# Nanobody replacements against a copper-binding protein

The target is a copper-binding protein from Pseudomonadaceae.

Target sequence: MSGMNMGDTTKEPAQVQAQTATASGTVKAVDPAKGTVTISHGAVPSLKWPAMTMAFAASQEQLESVEVGEKVTFEFKAEGMNASILNITKAE

Starting nanobody, numbered sequentially along the chain: QLQLQESGPGLVKPSETLSLTCTVSGGPVLVEDAVNGWIRQPPGKGLEWIGHIFSSGSTYYEPSLENRVTISVDTSKNQFSLKLSSVTAADTAVYYCARKDFMYNVEHRGQGTLVTVSS

Folding the sequences together gives this model.
């Protein structure tokens, strides 16, 4: 039992077919150290996602382009339970 | 602190339904801004995402499995479940239940349970 590497399958990211979608929301946090932007966004009907607040992976450039409190529209890639920003722009 | 544990039969006959339960301890099964879901690893292959369920009850499934998969929650038992219908040998895998807390970008994963599809 102890010392087994059977759990090393949990170190691999799940392989998924990526899906893209668009959403709008308000930036709640930017975390450059983790490389994430947290957005409170509306529903995403194409993925059957409800409105929620979640962290999206983003590039350093994308993180620098937004501020907490800003309304944004963005395109993102969903890979299972993970999501990353493809593009993000200020709304209005 | 949050722990997930899979349970269910390890052997399923072809054409039958694979049924697994995940028991959540150290926190409630439903939390806003999180999902509960299932992942599997077939022998010699990488991890495959199956699907997940939001606290709203909305589900999102891997498209190639969508017509065979049901994920549901039983809050009274603090559990969530997987049903995968019409199984074949290709569904033999180690199955993991998982929780993704989106606010913190953190995934919790169970130890996994082997399910073999064999006649």

All structures and effects here come from comparing computed models of the interface, not from measurement.

## Step 1: Trp56, Arg102 and Trp103

Problem: How does the binder fare with tryptophan in place of Ser56, arginine in place of Phe102 and tryptophan in place of Met103?

Solution: The modelled interface deteriorates sharply, so the starting design remains the template, the best design so far. Phe102 lies against target Met52 and Met54, a greasy surface that probably suits arginine poorly. However, the variant has no reliable pose, and no single replacement can be blamed.

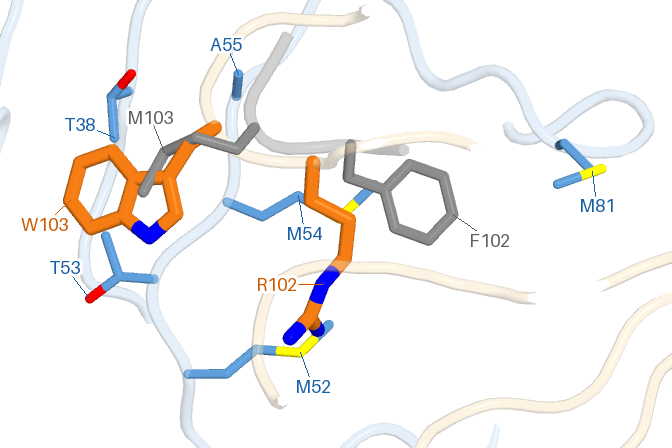
Arg102 and Trp103 near target Met52, Thr53 and Met54, with old side chains gray, new ones orange and target residues blue. The close-ups each come from a single predicted structure, whose polar contacts are dashed; some don't hold up in repeat predictions, and the text doesn't count them.

## Step 2: Thr33, Leu59 and Thr98

Problem: What follows from threonine in place of Asp33, leucine in place of Thr59 and threonine in place of Ala98?

Solution: The combination is expected to hurt badly and is dropped. Asp33 hydrogen-bonds to the backbone of target Thr53, while Thr59 and Ala98 only graze the target. Losing that bond may matter, but the variant's placement is too uncertain to tell.

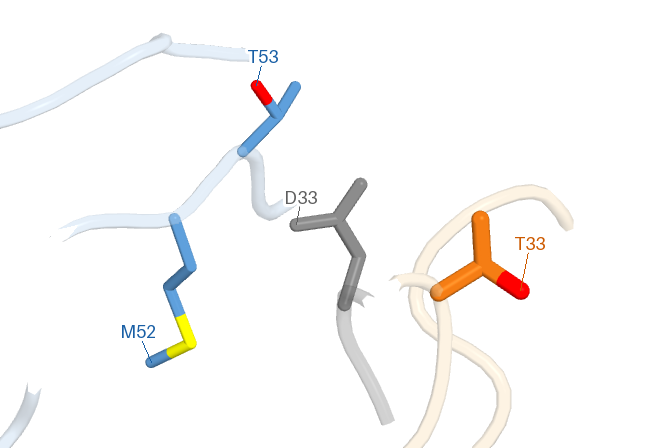
Threonine in place of Asp33, laid onto the earlier pose beside target Met52 and Thr53.

## Step 3: Met107

Problem: What does methionine in place of Glu107 do?

Solution: The modelled interface holds about level, and Glu107 stays. Methionine rests against target Met81, which glutamate hardly reaches, but the added nonpolar contact brings no evident benefit.

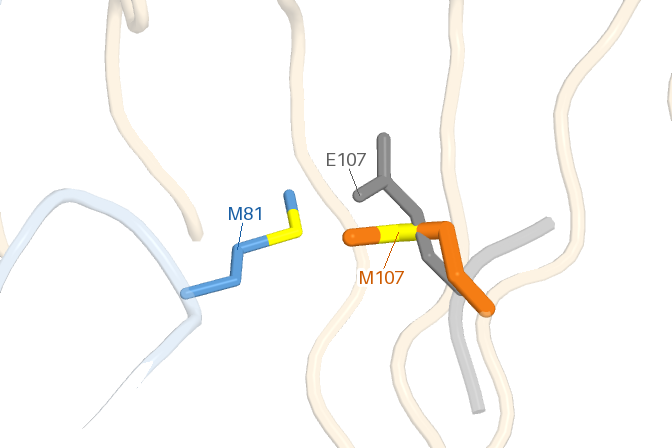
Methionine in place of Glu107 beside target Met81.

## Step 4: Thr34, Thr56 and Glu103

Problem: What happens with threonine in place of Ala34, threonine in place of Ser56 and glutamate in place of Met103?

Solution: The modelled interface improves greatly, and this becomes the template. Thr56, with its extra methyl group, fits against target Pro50, which serine only brushes. Glu103 keeps methionine's contact with target Thr53, and position 34 still has no lasting partner. Elsewhere, Tyr60 reaches target Trp49 and Phe102 reaches target Met81, although Glu66 loses its salt bridge to target Lys48. The credit cannot be divided among the replacements.

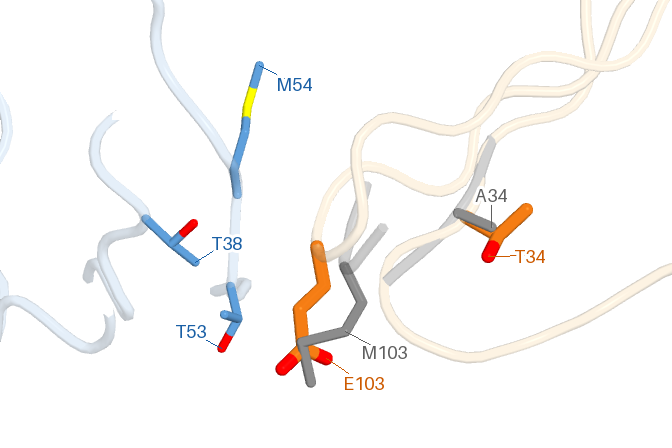
Glu103 and Thr34 with target Thr38, Thr53 and Met54, the old binder laid onto the new pose.

## Step 5: Trp54

Problem: Does tryptophan in place of Phe54 help or hurt?

Solution: It is expected to hurt, so Phe54 stays. Phenylalanine covers target Trp49, Pro50 and Met52, whereas tryptophan misses target Trp49. The larger ring seems to displace the binder, since Thr56 leaves target Pro50 and Tyr60 loses its hydrogen bond to target Gln19.

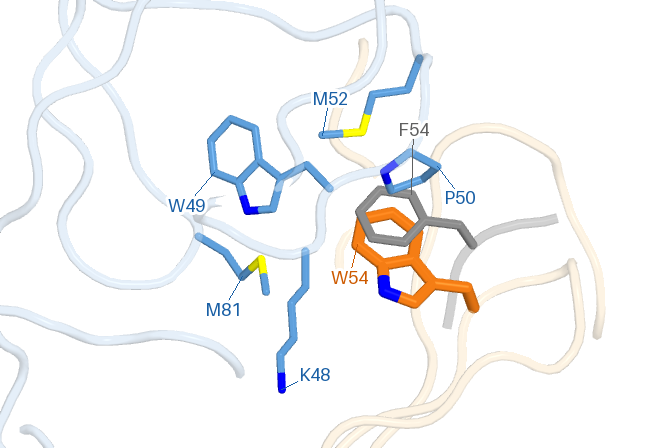
Tryptophan in place of Phe54 near target Trp49, Pro50 and Met52.

## Step 6: Val37, Tyr52 and Arg54

Problem: What about valine in place of Gly37, tyrosine in place of His52 and arginine in place of Phe54?

Solution: The modelled interface deteriorates severely, and none is kept. In the template, His52 and, marginally, Gly37 touch target Met81, while Phe54 occupies a nonpolar patch. Crowding or a buried charge could be responsible, but there is no dependable pose to check.

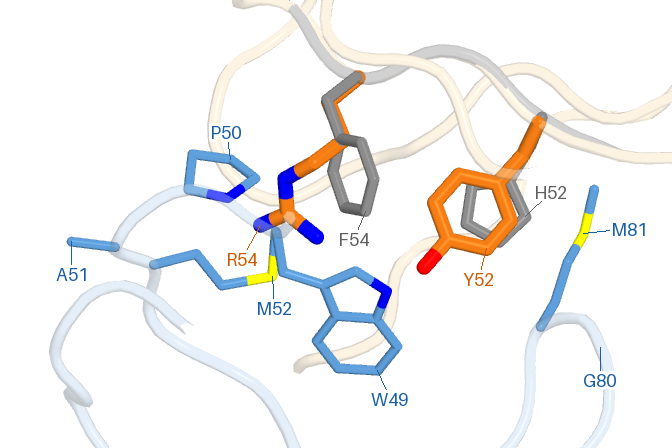
Arg54 and Tyr52 laid onto the earlier pose near target Trp49, Pro50, Met52 and Met81.

## Step 7: Ile98

Problem: What is the effect of isoleucine in place of Ala98?

Solution: It is expected to help, and Ile98 joins the template. Both residues contact target Met81, but the larger hydrocarbon plausibly fits the methionine more snugly. The binder also shifts, bringing its Glu62 against target Val16.

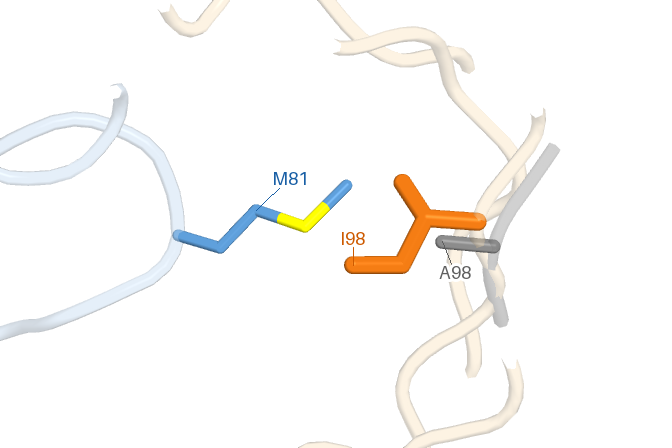
Isoleucine in place of Ala98 beside target Met81.

## Step 8: Met54, Leu98 and Leu102

Problem: How do methionine in place of Phe54, leucine in place of Ile98 and leucine in place of Phe102 compare with the template?

Solution: The modelled interface is about as good, and the template stands. Met54 retains target Trp49 and Pro50, Leu98 retains target Met81, and Leu102 retains target Met52 and Met54. Other contacts come and go as the binder moves, but these sites appear to tolerate nonpolar side chains of broadly similar size.

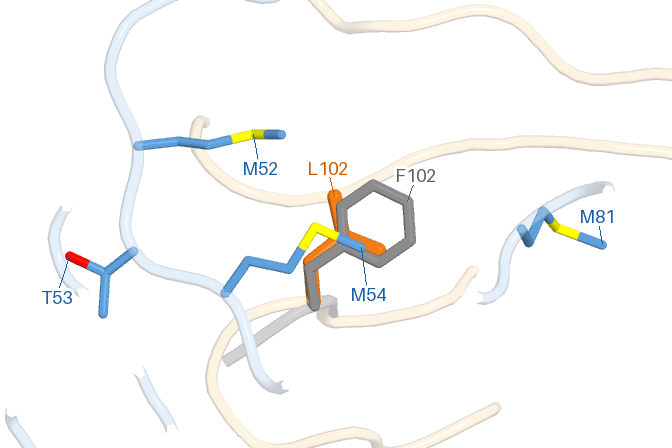
Leucine in place of Phe102 near target Met52, Met54 and Met81.

## Step 9: Val54, Asp58 and Val102

Problem: What results from valine in place of Phe54, aspartate in place of Ser58 and valine in place of Phe102?

Solution: Together they are expected to hurt greatly, and they are set aside. Val54 reaches only target Pro50, Val102 loses target Met52, and Asp58 lacks serine's hydrogen bond to the backbone of target Lys48. Valine may be too short for these sites, though its effect cannot be separated from the aspartate's.

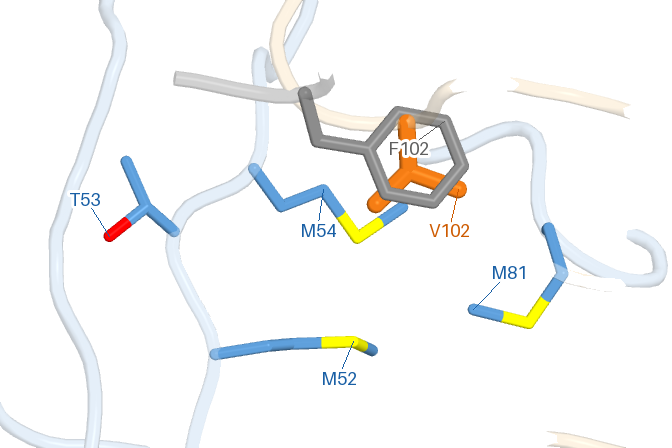
Valine in place of Phe102 near target Met52, Met54 and Met81.

## Step 10: Tyr28, Asn33 and Ala98

Problem: What changes with tyrosine in place of Pro28, asparagine in place of Asp33 and alanine in place of Ile98?

Solution: The modelled interface deteriorates, so the template is retained. Binder position 28 has no persistent contact either way, and Asn33 preserves the hydrogen bond to target Thr53. Ala98 is the likeliest cause, because it reverses step 7 and Glu62 parts from target Val16.

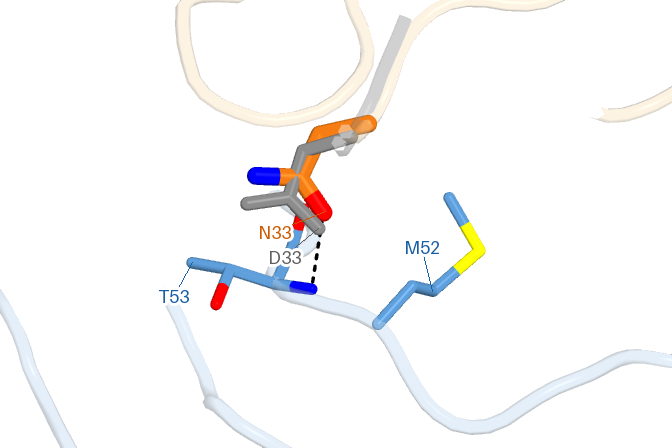
Asparagine in place of Asp33 beside target Met52 and Thr53.

## Step 11: Phe100, Tyr102 and Ile103

Problem: How does the design respond to phenylalanine in place of Lys100, tyrosine in place of Phe102 and isoleucine in place of Glu103?

Solution: This set is expected to hurt substantially and is discarded. Phe100 still touches target Met81 but loses lysine's hydrogen bonds to that residue's backbone and to target Asn82. Ile103 gives up a salt bridge to target Lys28, and Asp33 leaves target Thr53. Since Tyr102 keeps phenylalanine's contacts, the polar losses look more to blame.

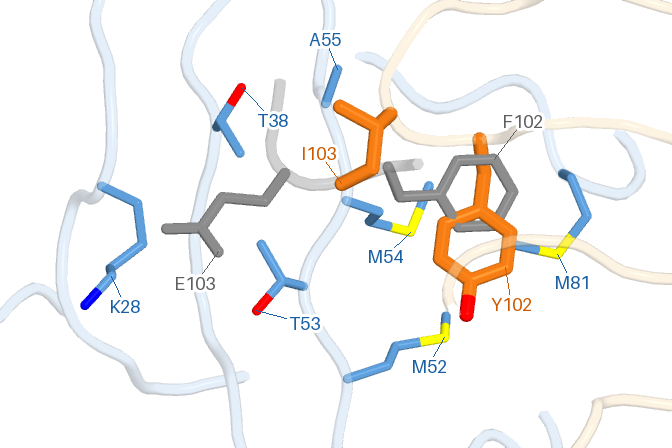
Tyr102 and Ile103 with target Lys28, Met52, Thr53 and Met54.

## Step 12: Tyr58, Ile100 and Ile102

Problem: What comes of tyrosine in place of Ser58 and isoleucine in place of both Lys100 and Phe102?

Solution: The modelled interface deteriorates steeply, leaving the template as it is. The variant cannot be placed with confidence, so the cause is unresolved. It removes residues that hydrogen-bond to target Lys48, Met81 and Asn82, along with the ring lying among the target's methionines.

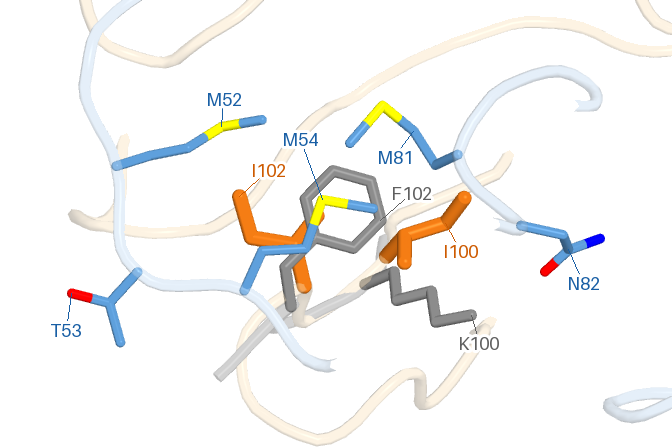
Ile102 and Ile100 near target Met52, Met54, Met81 and Asn82.

## Step 13: Asn33, Ala98 and Ser106

Problem: What do asparagine in place of Asp33, alanine in place of Ile98 and serine in place of Val106 do?

Solution: They are expected to hurt and are not carried forward. Asn33 still bonds to target Thr53, and position 106 has no stable partner before or after, but Ser58 loses its bond to target Lys48. As in step 10, suspicion falls on the smaller side chain facing target Met81.

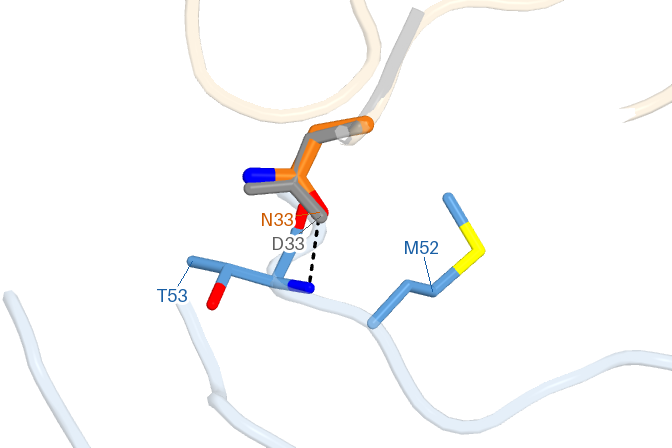
Asparagine in place of Asp33 near target Met52 and Thr53.

## Step 14: Thr30, Ala35 and Tyr55

Problem: What is predicted for threonine in place of Leu30, alanine in place of Val35 and tyrosine in place of Ser55?

Solution: The modelled interface improves, and all three enter the template. Tyr55 hydrogen-bonds to the backbone of target Ala51, whereas the short serine makes no consistent contact. Position 30 stays uninvolved, and position 35 still only skims target Met81. In the adjusted pose, Asp33 meets target Met52 and Glu103 gains a backbone-to-backbone bond with target Thr53. Tyrosine's reach is a plausible explanation, though it is not tested alone.

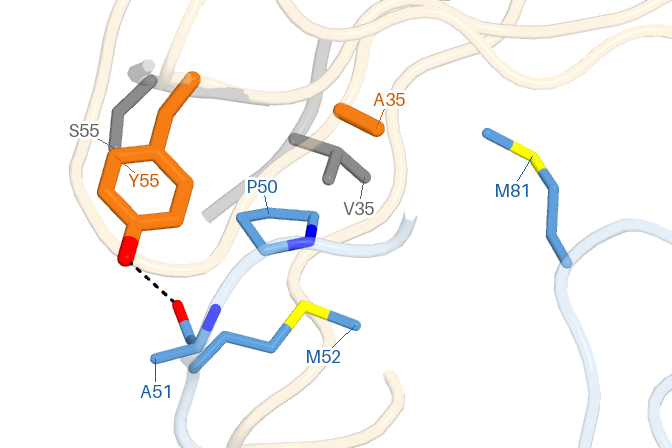
Tyr55 and Ala35 with target Pro50, Ala51, Met52 and Met81.

## Step 15: Asp100

Problem: How does aspartate in place of Lys100 fare?

Solution: It is expected to hurt severely, so Lys100 remains. The short, acidic side chain scarcely reaches target Met81, and the hydrogen bonds to that residue's backbone and to target Asn82 disappear. Ile98 also loses its hold on target Met81. The site seems to call for a long hydrogen-bond donor.

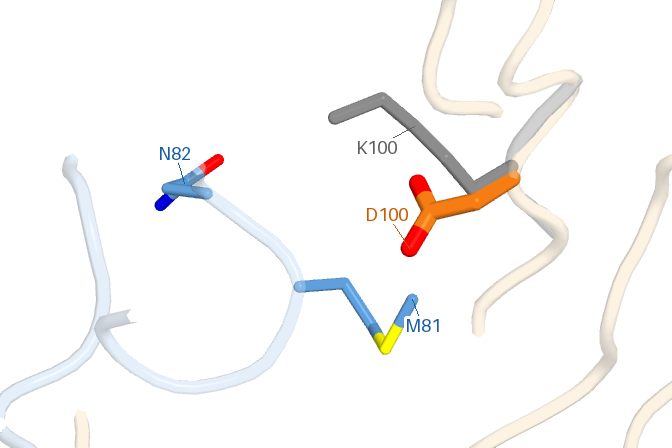
Aspartate in place of Lys100 near target Met81 and Asn82.

## Step 16: Asn33

Problem: What does asparagine in place of Asp33 do on its own?

Solution: The modelled interface is essentially unchanged, and Asp33 stays. Asparagine loses contact with target Met52 but keeps the bond to the backbone of target Thr53, so the charge appears dispensable. This strengthens the case against Ala98 in steps 10 and 13.

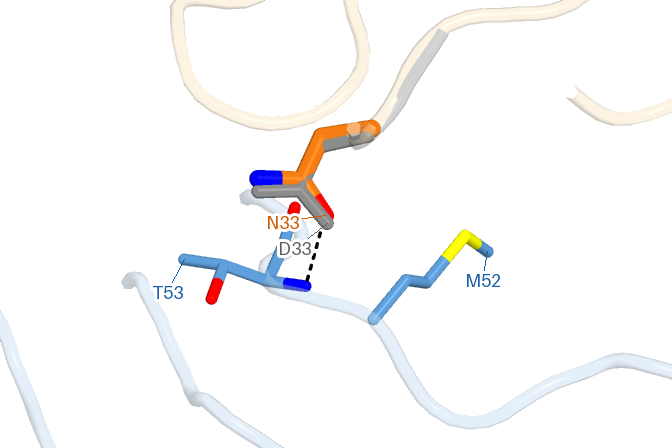
Asparagine in place of Asp33 with target Met52 and Thr53.

## Step 17: Arg98

Problem: Does arginine in place of Ile98 help or hurt?

Solution: It is expected to hurt a great deal, and Ile98 is kept. Arginine still contacts target Met81 and adds a salt bridge to target Glu12. However, Ser58 loses its bond to target Lys48, and Tyr60 no longer packs against target Gln19 and Leu47. The new charge pair apparently fails to repay those losses.

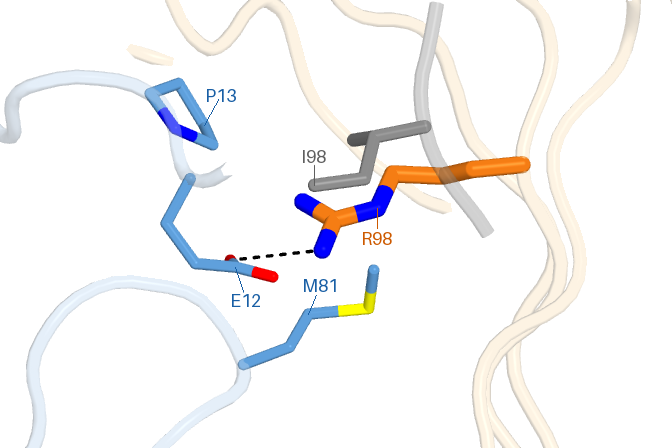
Arginine in place of Ile98 near target Glu12, Pro13 and Met81.

## Step 18: Thr52

Problem: What happens with threonine in place of His52?

Solution: The modelled interface deteriorates, so His52 stays. Both residues touch target Met81, and Glu66 even regains its salt bridge to target Lys48, so the contacts do not explain the result.

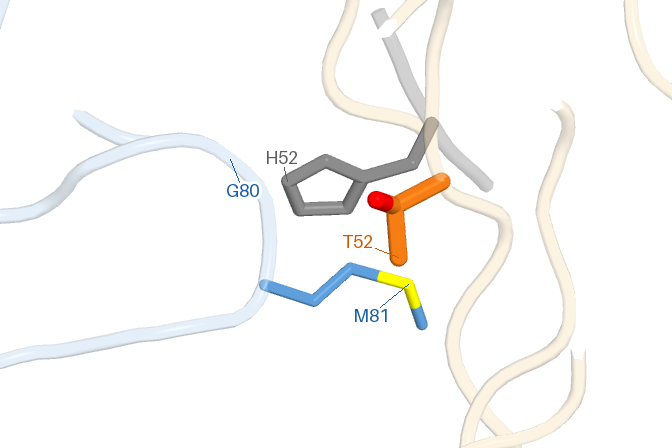
Threonine in place of His52 beside target Gly80 and Met81.

## The resulting design

The template from step 14 is the best overall, with a confidently predicted interface that ranks far above the starting one. It carries Thr30, Thr34, Ala35, Tyr55, Thr56, Ile98 and Glu103.

Final sequence: QLQLQESGPGLVKPSETLSLTCTVSGGPVTVEDTANGWIRQPPGKGLEWIGHIFYTGSTYYEPSLENRVTISVDTSKNQFSLKLSSVTAADTAVYYCIRKDFEYNVEHRGQGTLVTVSS

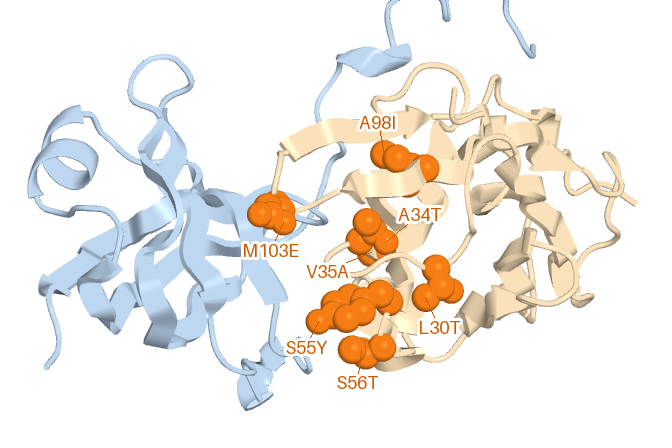
The whole final complex, with the target pale blue, the binder pale orange and side chains that differ from the start as orange spheres.

## What this target wants from a binder

The predictions favor well-sized nonpolar side chains on a methionine-rich surface. Phe54 covers target Trp49, Pro50 and Met52, Phe102 spans target Met52, Met54 and Met81, and Ile98 joins His52 against target Met81. Methionine at binder position 54 with leucines at 98 and 102 does about as well.

They also favor hydrogen bonds around this core, especially from Lys100 to target Met81 and Asn82. Aspartate or asparagine at binder position 33, Tyr55 and Ser58 bond to the target's backbone, and Tyr60 bonds to target Gln19. Thr56 and Glu103 rest on target Pro50 and Thr53, while the binder's framework Leu47 and Trp49 pair with the backbone of target Gln15.

The single replacements to avoid, according to the predictions, are threonine at binder position 52, tryptophan at 54, alanine or arginine at 98, and aspartate at 100. Valine or arginine at 54 or 102 and nonpolar residues at 100 also look unfavorable, though they appear only in combinations.